# A nanobody on the surface of a bacterial imine deaminase

The surface we are looking at is made of helices, the loops beside them and a short piece of strand, with charged side chains scattered among nonpolar ones. It belongs to our target, a bacterial reactive intermediate/imine deaminase, and the binder covering it is a nanobody.

Here is the target: MKKLIHTDHAPKALGPYSQAVLDGDTLFLSGQIGIEAETGKFVEGGVEAQTHRVLKNIAAVLEAAAMGMENIVKTTIYLASMEDFQKVNEIYSRYFVKNPPARATVEVARLPLGALVEIEAIARK

And here is the starting nanobody: EVQLVESGGGLVQPGGSLRLSCAASGFTIFNTGSIGWVRRAPGKGEELVARINVAIDFTSYADSVKGRFTISADISKNTAYLQMNSLRVEDTAVYYCAKLYHLSGSNTYRADYWGQGTLVTVSS

The two are predicted to dock like this:
């Protein structure tokens, strides 16, 4: 049975999507960009700060679904510039210390609201 | 296998301090939802005293302990701590460390794993 997941600790869904959808044991998380839930604004500090915020937003949505970062099985990283890969990867690695998920990383023409990084995830119990 | 091992309980006078430790194994406290302390005293049921979600750097406290208790974590030791200051007789309880999640909806939390509990007695 499909269950919509939401939390005030991550940016609100401002369109026709949910922060995440739980279907059975599998959680499908919408992509996150580096916006703070409280202010609705991008964090300052460029791609490094945005990557931290993205991963914190993902962690908040996971907890609302009774999961943690350890439950992520797949991520996809979308970059505004592949030149940011090493910076993003270094920060990303701090959130996936053991048994990291499967991952794809791609450069895209544009990201929502001028974001420098977006990460989406799939998690499973 | 997930294990939570508490230590640091004991007998203390009112106004005193204790520091509880919760050593986690079988998971990384950074990668989970939350680690929390739940206490149980006779006739009072369970109370979630403090909670930390290390990944999002979030802490919360029961009103009964705000300003007196501080929850923290040492990621390198995979250990959570509860610093209890200005202890009162009313703080007497068995304190359990729990791997838990703060959920949306009607439930405030769900605990998946519990430690054995450590007794804190505050008395003259």
């Amino acid at each position: 049975m499909k269950k919509l997941i939401h939390t005030d600790h991550a940016p609100k869904a401002l369109g026709p999507y949910s922060q995440a959808v739980l279907d059975g044991d599998t959680l499908f998380l919408s992509g996150q960009i580096g916006i703070e839930a409280e202010t609705g604004k991008f964090v300052e500090g460029g791609v490094e700060a945005q990557t931290h915020r993205v991963l914190k937003n993902i962690a908040a949505v996971l907890e609302a679904a009774a999961m943690g970062m350890e439950n992520i099985v797949k991520t996809t990283i979308y970059l505004a510039s592949m030149e940011d890969f090493q910076k993003v990867n270094e920060i990303y690695s701090r959130y996936f210390v053991k048994n990291p998920p499967a991952r794809a990383t791609v450069e895209v023409a544009r990201l929502p609201l001028g974001a420098l990084v977006e990460i989406e995830a799939i998690a499973r119990k | 296998e997930v294990q939570l091992v508490e230590s640091g309980g004991g007998l203390v006078q009112p106004g005193g301090s204790l520091r509880l430790s919760c050593a986690a194994s079988g998971f990384t406290i950074f990668n989970t939802g939350s680690i929390g302390w739940v206490r149980r005293a006779p006739g009072k049921g369970e109370e979630l005293v403090a909670r930390i979600n290390v990944a999002i750097d979030f802490t919360s406290y029961a009103d009964s302990v705000k300003g007196r208790f501080t929850i923290s974590a040492d990621i390198s030791k995979n250990t959570a701590y509860l610093q209890m200051n200005s202890l009162r007789v009313e703080d007497t309880a068995v304190y359990y460390c729990a791997k838990l999640y703060h959920l949306s909806g009607s439930n405030t939390y769900r605990a998946d794993y519990w430690g054995q509990g450590t007794l804190v007695t505050v008395s003259s």

Numbering is sequential along each chain, with no antibody scheme. Structures and outcomes alike come from computer modelling of the interface, unconfirmed by experiment. Each round makes one replacement in the best design so far, which we call the reference.

## CDR1 and CDR3 around the target's Glu63 and Met69

We begin in CDR1 with G33Y, and predicted affinity falls. The binder's Gly33 only grazes the target's Glu63, Met67 and Gly68, and with tyrosine there the nanobody cannot be placed reliably. Perhaps the ring has no room.

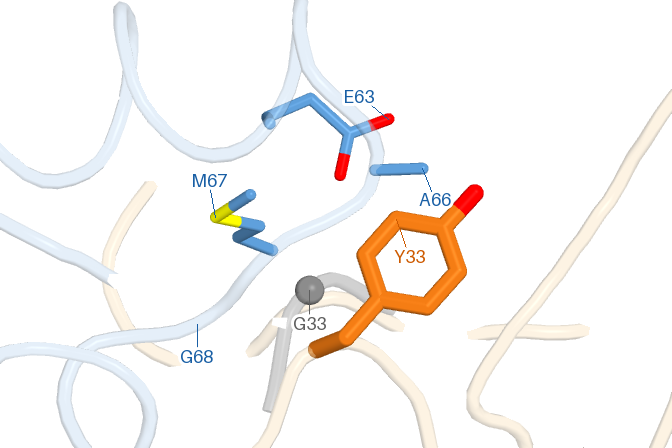
G33Y, with the old residue in gray, the new one in orange, and the target's Glu63, Ala66, Met67 and Gly68 in blue. Dashes in these pictures mark polar contacts in a single prediction; the text counts only contacts that most of the models share.

Round two, H102F in CDR3, brings a predicted gain and becomes the reference. Both residues hydrogen bond to the target's Glu63 through their backbone. What changes is nearby: the binder's Ser104 now rests against the target's Ile5 and hydrogen bonds to the backbone of its His6. Phenylalanine may therefore help indirectly, by settling the loop.

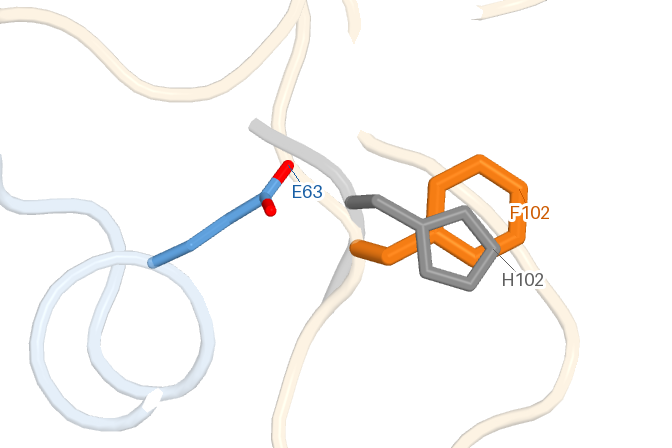
H102F beside the target's Glu63.

Next comes N31I, a large predicted loss. The binder's Asn31 shares a backbone hydrogen bond with the target's Met69, while the variant finds no convincing fit. A branched side chain may disturb the loop shape that this bond needs.

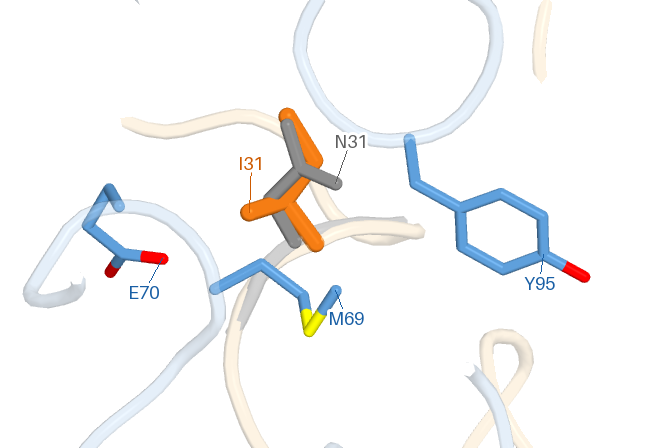
N31I laid onto the reference pose, with the target's Met69, Glu70 and Tyr95.

With G33A, predicted affinity falls. Alanine leans on the target's Glu63, which glycine only brushes, and the binder's Lys99 gains a salt bridge to the target's Glu70. But the binder's Ser104 lets go of the target's Ile5, His6 and Ala64. Even a methyl group seems enough to shift how the nanobody sits.

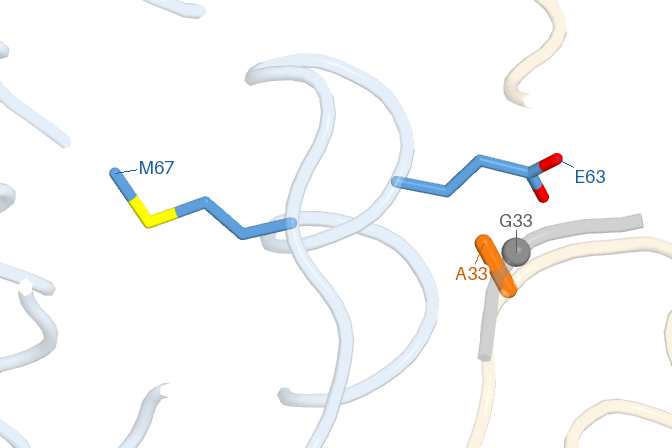
G33A with the target's Glu63 and Met67.

Round five tries S34Y, and predicted affinity falls sharply. The binder's Ser34 hydrogen bonds to the target's Glu63. Tyrosine has a hydroxyl too, but probably holds it too far out, and no dependable complex emerges.

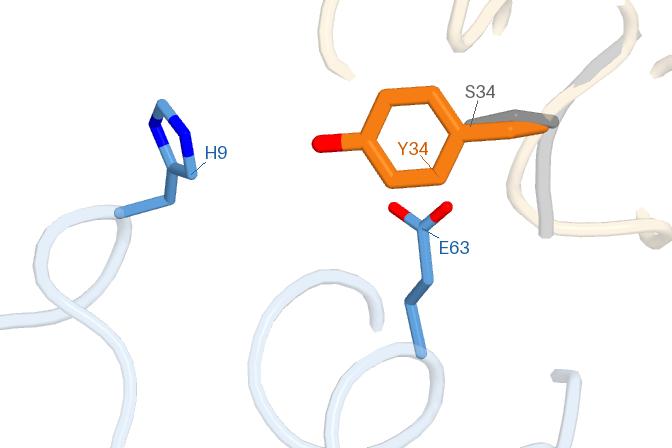
S34Y laid onto the reference pose, near the target's His9 and Glu63.

At the same position, S34K gives a large predicted loss. You might expect lysine to pair with the target's Glu63, yet the variant has no trustworthy placement. The short reach of serine's hydrogen bond may matter more than opposite charge.

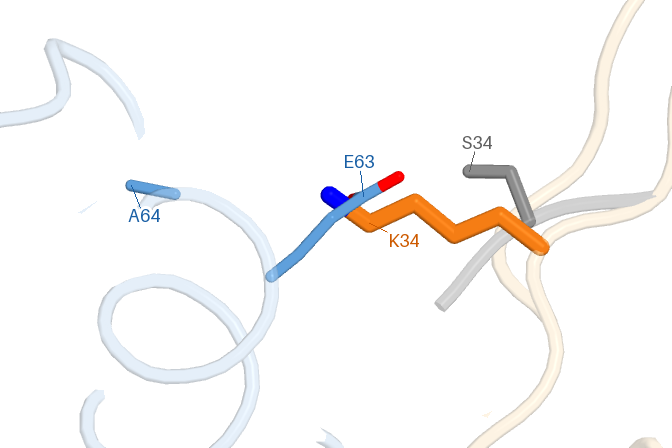
S34K overlaid on the reference pose, with the target's Glu63 and Ala64.

We move to N31F, and predicted affinity falls steeply. Where asparagine pairs its backbone with the target's Met69, phenylalanine leaves the complex uncertain. A nonpolar neighbour apparently does not make this a site for a nonpolar side chain.

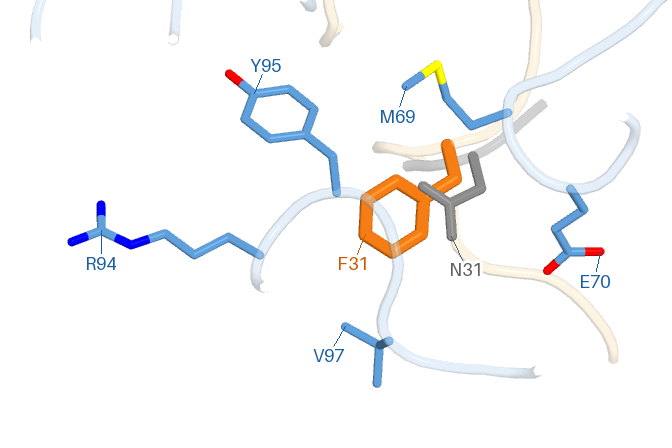
N31F among the target's Met69, Glu70, Arg94, Tyr95 and Val97.

Round eight, T32S, leaves predicted affinity about level. Threonine skims the target's Gly68 and Glu70, whereas serine hydrogen bonds to that glutamate. Such a bond may do little more than replace one to water. The reference keeps Thr32.

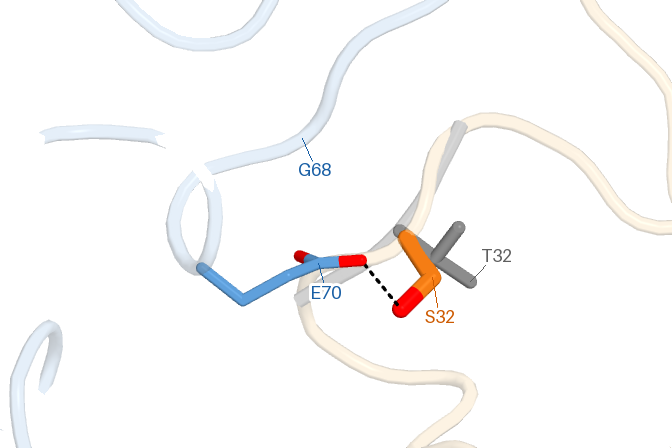
T32S beside the target's Gly68 and Glu70.

## The helix bearing the target's Ala59 and Glu63

In CDR2 we try A55V, and predicted affinity rises. Alanine hardly reaches the target's Lys56 and Ala59, while valine nestles against its Ala59, Met69 and Tyr95. The extra methyl groups plausibly fill a nonpolar hollow. Val55 joins Phe102 in the reference.

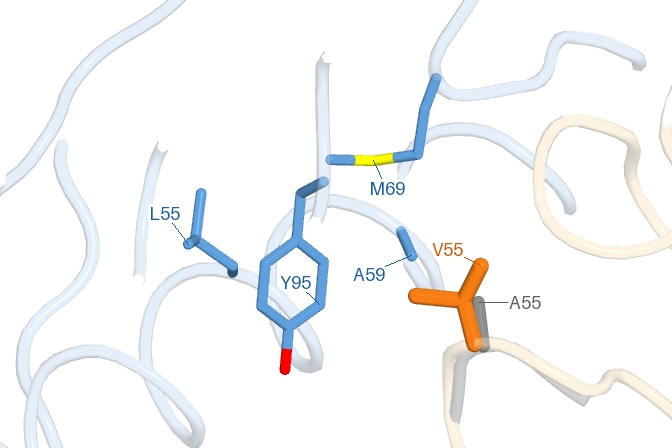
A55V with the target's Leu55, Ala59, Met69 and Tyr95.

Round ten is S34R, and the predicted loss is large. In place of serine's hydrogen bond to the target's Glu63, we get no reliable arrangement. Tyrosine, lysine and arginine all fare alike here, which points to a limit on size.

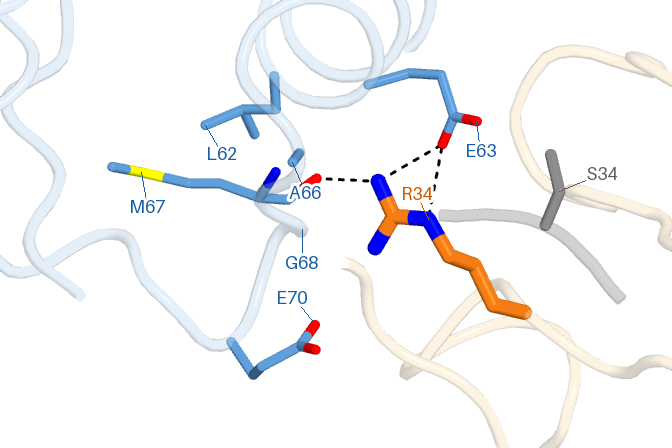
S34R among the target's Leu62, Glu63, Ala66, Met67, Gly68 and Glu70.

## CDR3 and the target's N-terminal stretch

With F102R, predicted affinity falls a long way. The binder's Phe102 bonds to the target's Glu63 through its backbone, which arginine could also do in principle, yet the variant's position is unresolved. The contacts do not explain this, though the loop may prefer an uncharged ring.

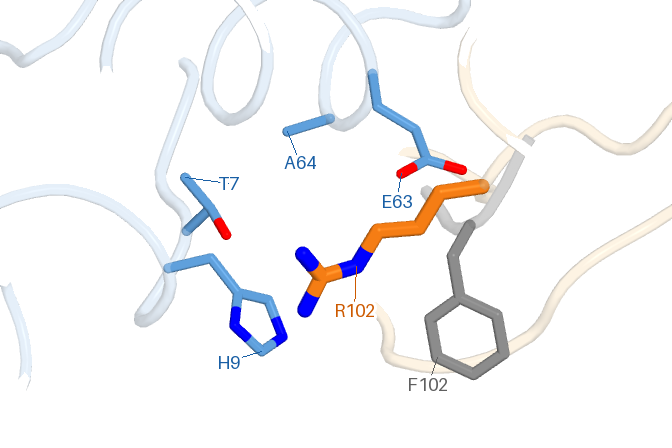
F102R laid onto the reference pose, with the target's Thr7, His9, Glu63 and Ala64.

Then S104R produces a large predicted loss. The binder's Ser104 lies against the target's Ile5 and hydrogen bonds to the backbones of its His6 and Ala64. Arginine yields no credible fit, and may be too long for this close approach.

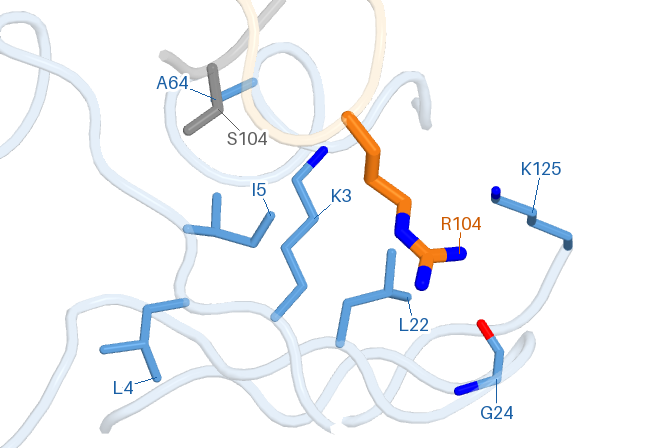
S104R overlaid on the reference pose, near target residues including Lys3, Ile5, Ala64 and Lys125.

Round thirteen, S104D, makes no appreciable difference to predicted affinity. Aspartate keeps the bonds to the target's His6 and Ala64, and exchanges contact with its Ile5 for a salt bridge to its Lys3. The binder's Gly105 adds a backbone bond to the target's His6. Lost packing and the cost of stripping water from a charge may cancel these additions. Ser104 stays in the reference.

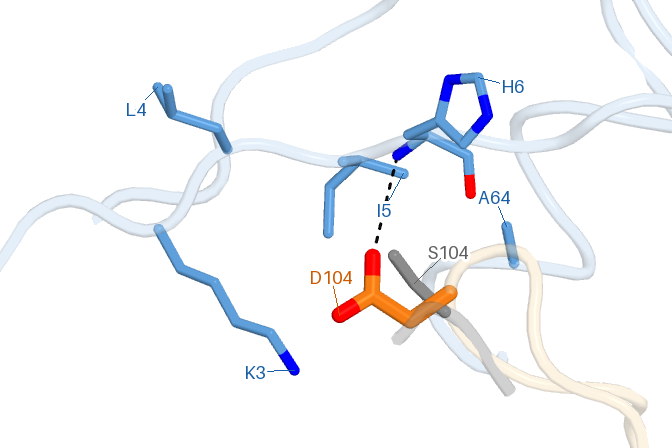
S104D with the target's Lys3, Leu4, Ile5, His6 and Ala64.

## CDR2 and CDR1 between the target's Ala59 and Tyr95

Now we take N53Y, which gives a predicted gain. Asparagine hydrogen bonds to the target's Glu63. Tyrosine instead lies across the target's Ala59 and Glu63 and bonds to that alanine's backbone, while the binder's Ile56 loses touch with it. In CDR1, Asn31 adds packing against the target's Met69 and a bond to the backbone of its Tyr95, and the binder's Thr32 settles against the target's Glu70. The benefit may come from both covering the helix and seating CDR1 more closely. We carry Tyr53 forward.

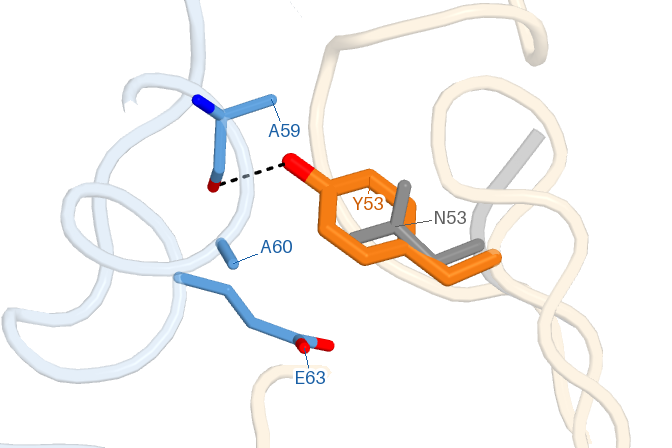
N53Y beside the target's Ala59, Ala60 and Glu63.

Round fifteen brings V55Y, and predicted affinity falls sharply. Valine fits against the target's Ala59 and Tyr95, but the tyrosine variant cannot be positioned with confidence. The hollow seems to hold more than alanine and less than an aromatic ring.

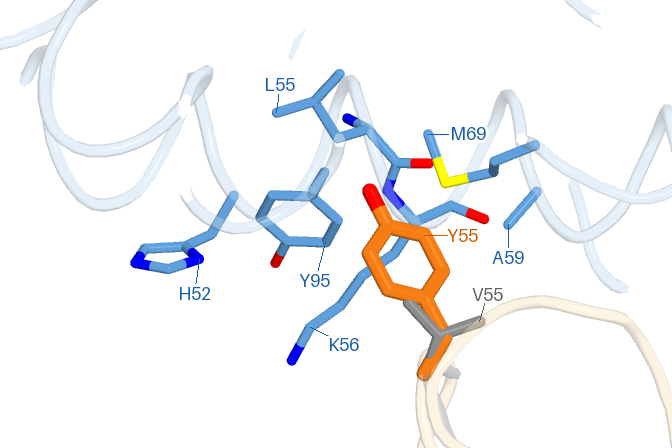
V55Y laid onto the reference pose, near target residues including Lys56, Ala59, Met69 and Tyr95.

We revisit N31F on the current reference and find a large predicted loss. Asparagine now engages both Met69 and Tyr95 of the target, and phenylalanine again gives no dependable complex. Its bulk and its lack of a polar group are plausible causes.

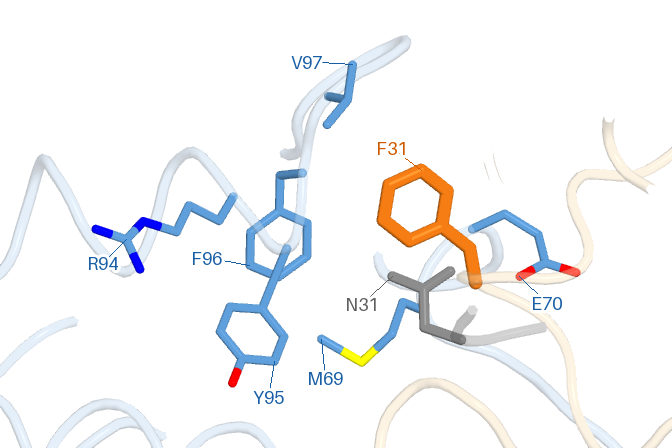
N31F with the target's Met69, Glu70, Arg94, Tyr95, Phe96 and Val97.

## CDR3 beside the target's Lys125

Round seventeen is R110W, and predicted affinity falls steeply. The binder's Arg110 sits near the target's Lys125, so removing a positive charge might seem helpful. Yet tryptophan leaves the placement in doubt, and arginine's own contacts do not tell us why.

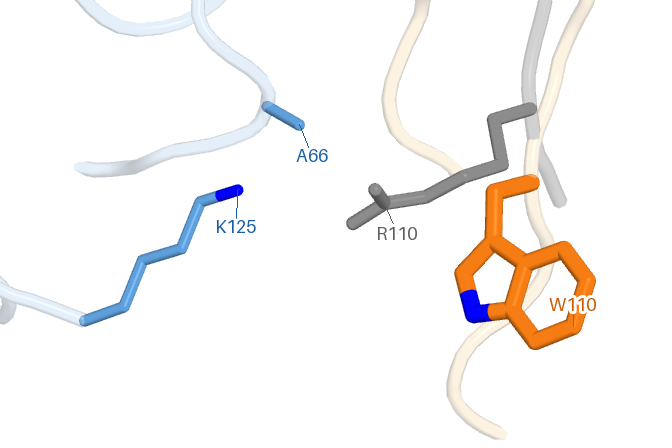
R110W near the target's Ala66 and Lys125.

With R110Y, we see a large predicted loss. Tyrosine meets the target's Ala66, but the binder's Leu103 loses that same contact, and its Phe102 loses the backbone bond to the target's Glu63. Arginine may support a CDR3 shape that neither aromatic residue preserves.

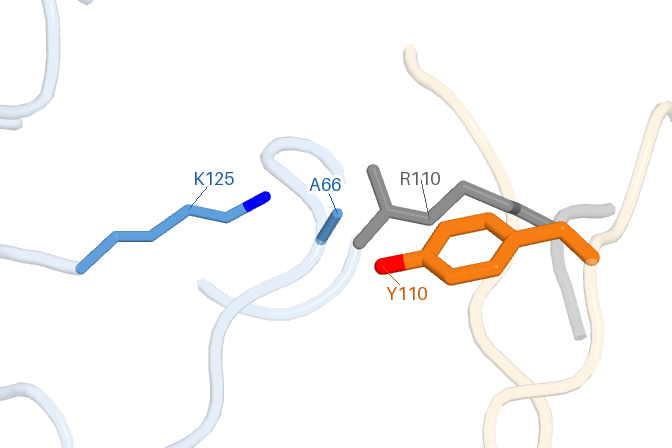
R110Y with the target's Ala66 and Lys125.

## The whole interface

The best design of the series combines H102F, A55V and N53Y. It shows a large predicted gain over the start, and its interface is modelled with moderate confidence.

Here is its sequence: EVQLVESGGGLVQPGGSLRLSCAASGFTIFNTGSIGWVRRAPGKGEELVARIYVVIDFTSYADSVKGRFTISADISKNTAYLQMNSLRVEDTAVYYCAKLYFLSGSNTYRADYWGQGTLVTVSS

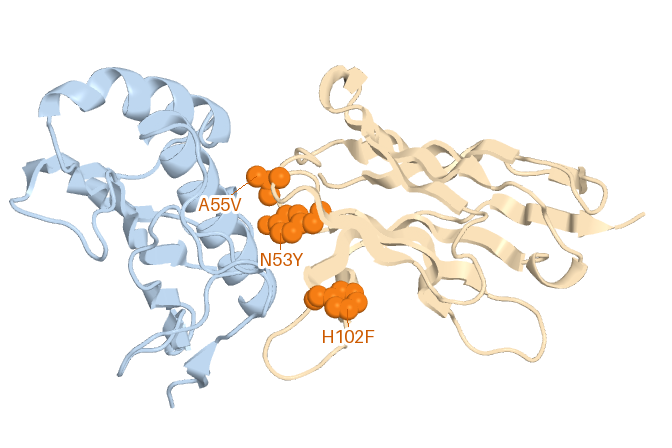
The whole complex, with the target in pale blue, the binder in pale orange, and the side chains changed by N53Y, A55V and H102F as orange spheres.

So what does this target want? The predictions favor a binder that surrounds the target's Glu63, with a hydrogen bond from Ser34, a salt bridge from Arg51, a backbone bond from Phe102, and packing from Tyr53 and Tyr101. They favor aromatic rings at binder positions 53 and 102, and a medium-sized nonpolar side chain at 55, facing the target's Ala59 and Tyr95. Where the binder meets the target's backbone at positions 31 and 104, they favor compact polar residues: asparagine at the former, serine or aspartate at the latter.

On the binder, the predictions argue against enlarging Gly33, putting long or bulky residues at 34, 55 or 104, making 31 hydrophobic, or placing arginine at 102. They also favor keeping Arg110 over an aromatic replacement, despite the like charge nearby. On this surface, size and loop shape appear to count for more than an added charge pair.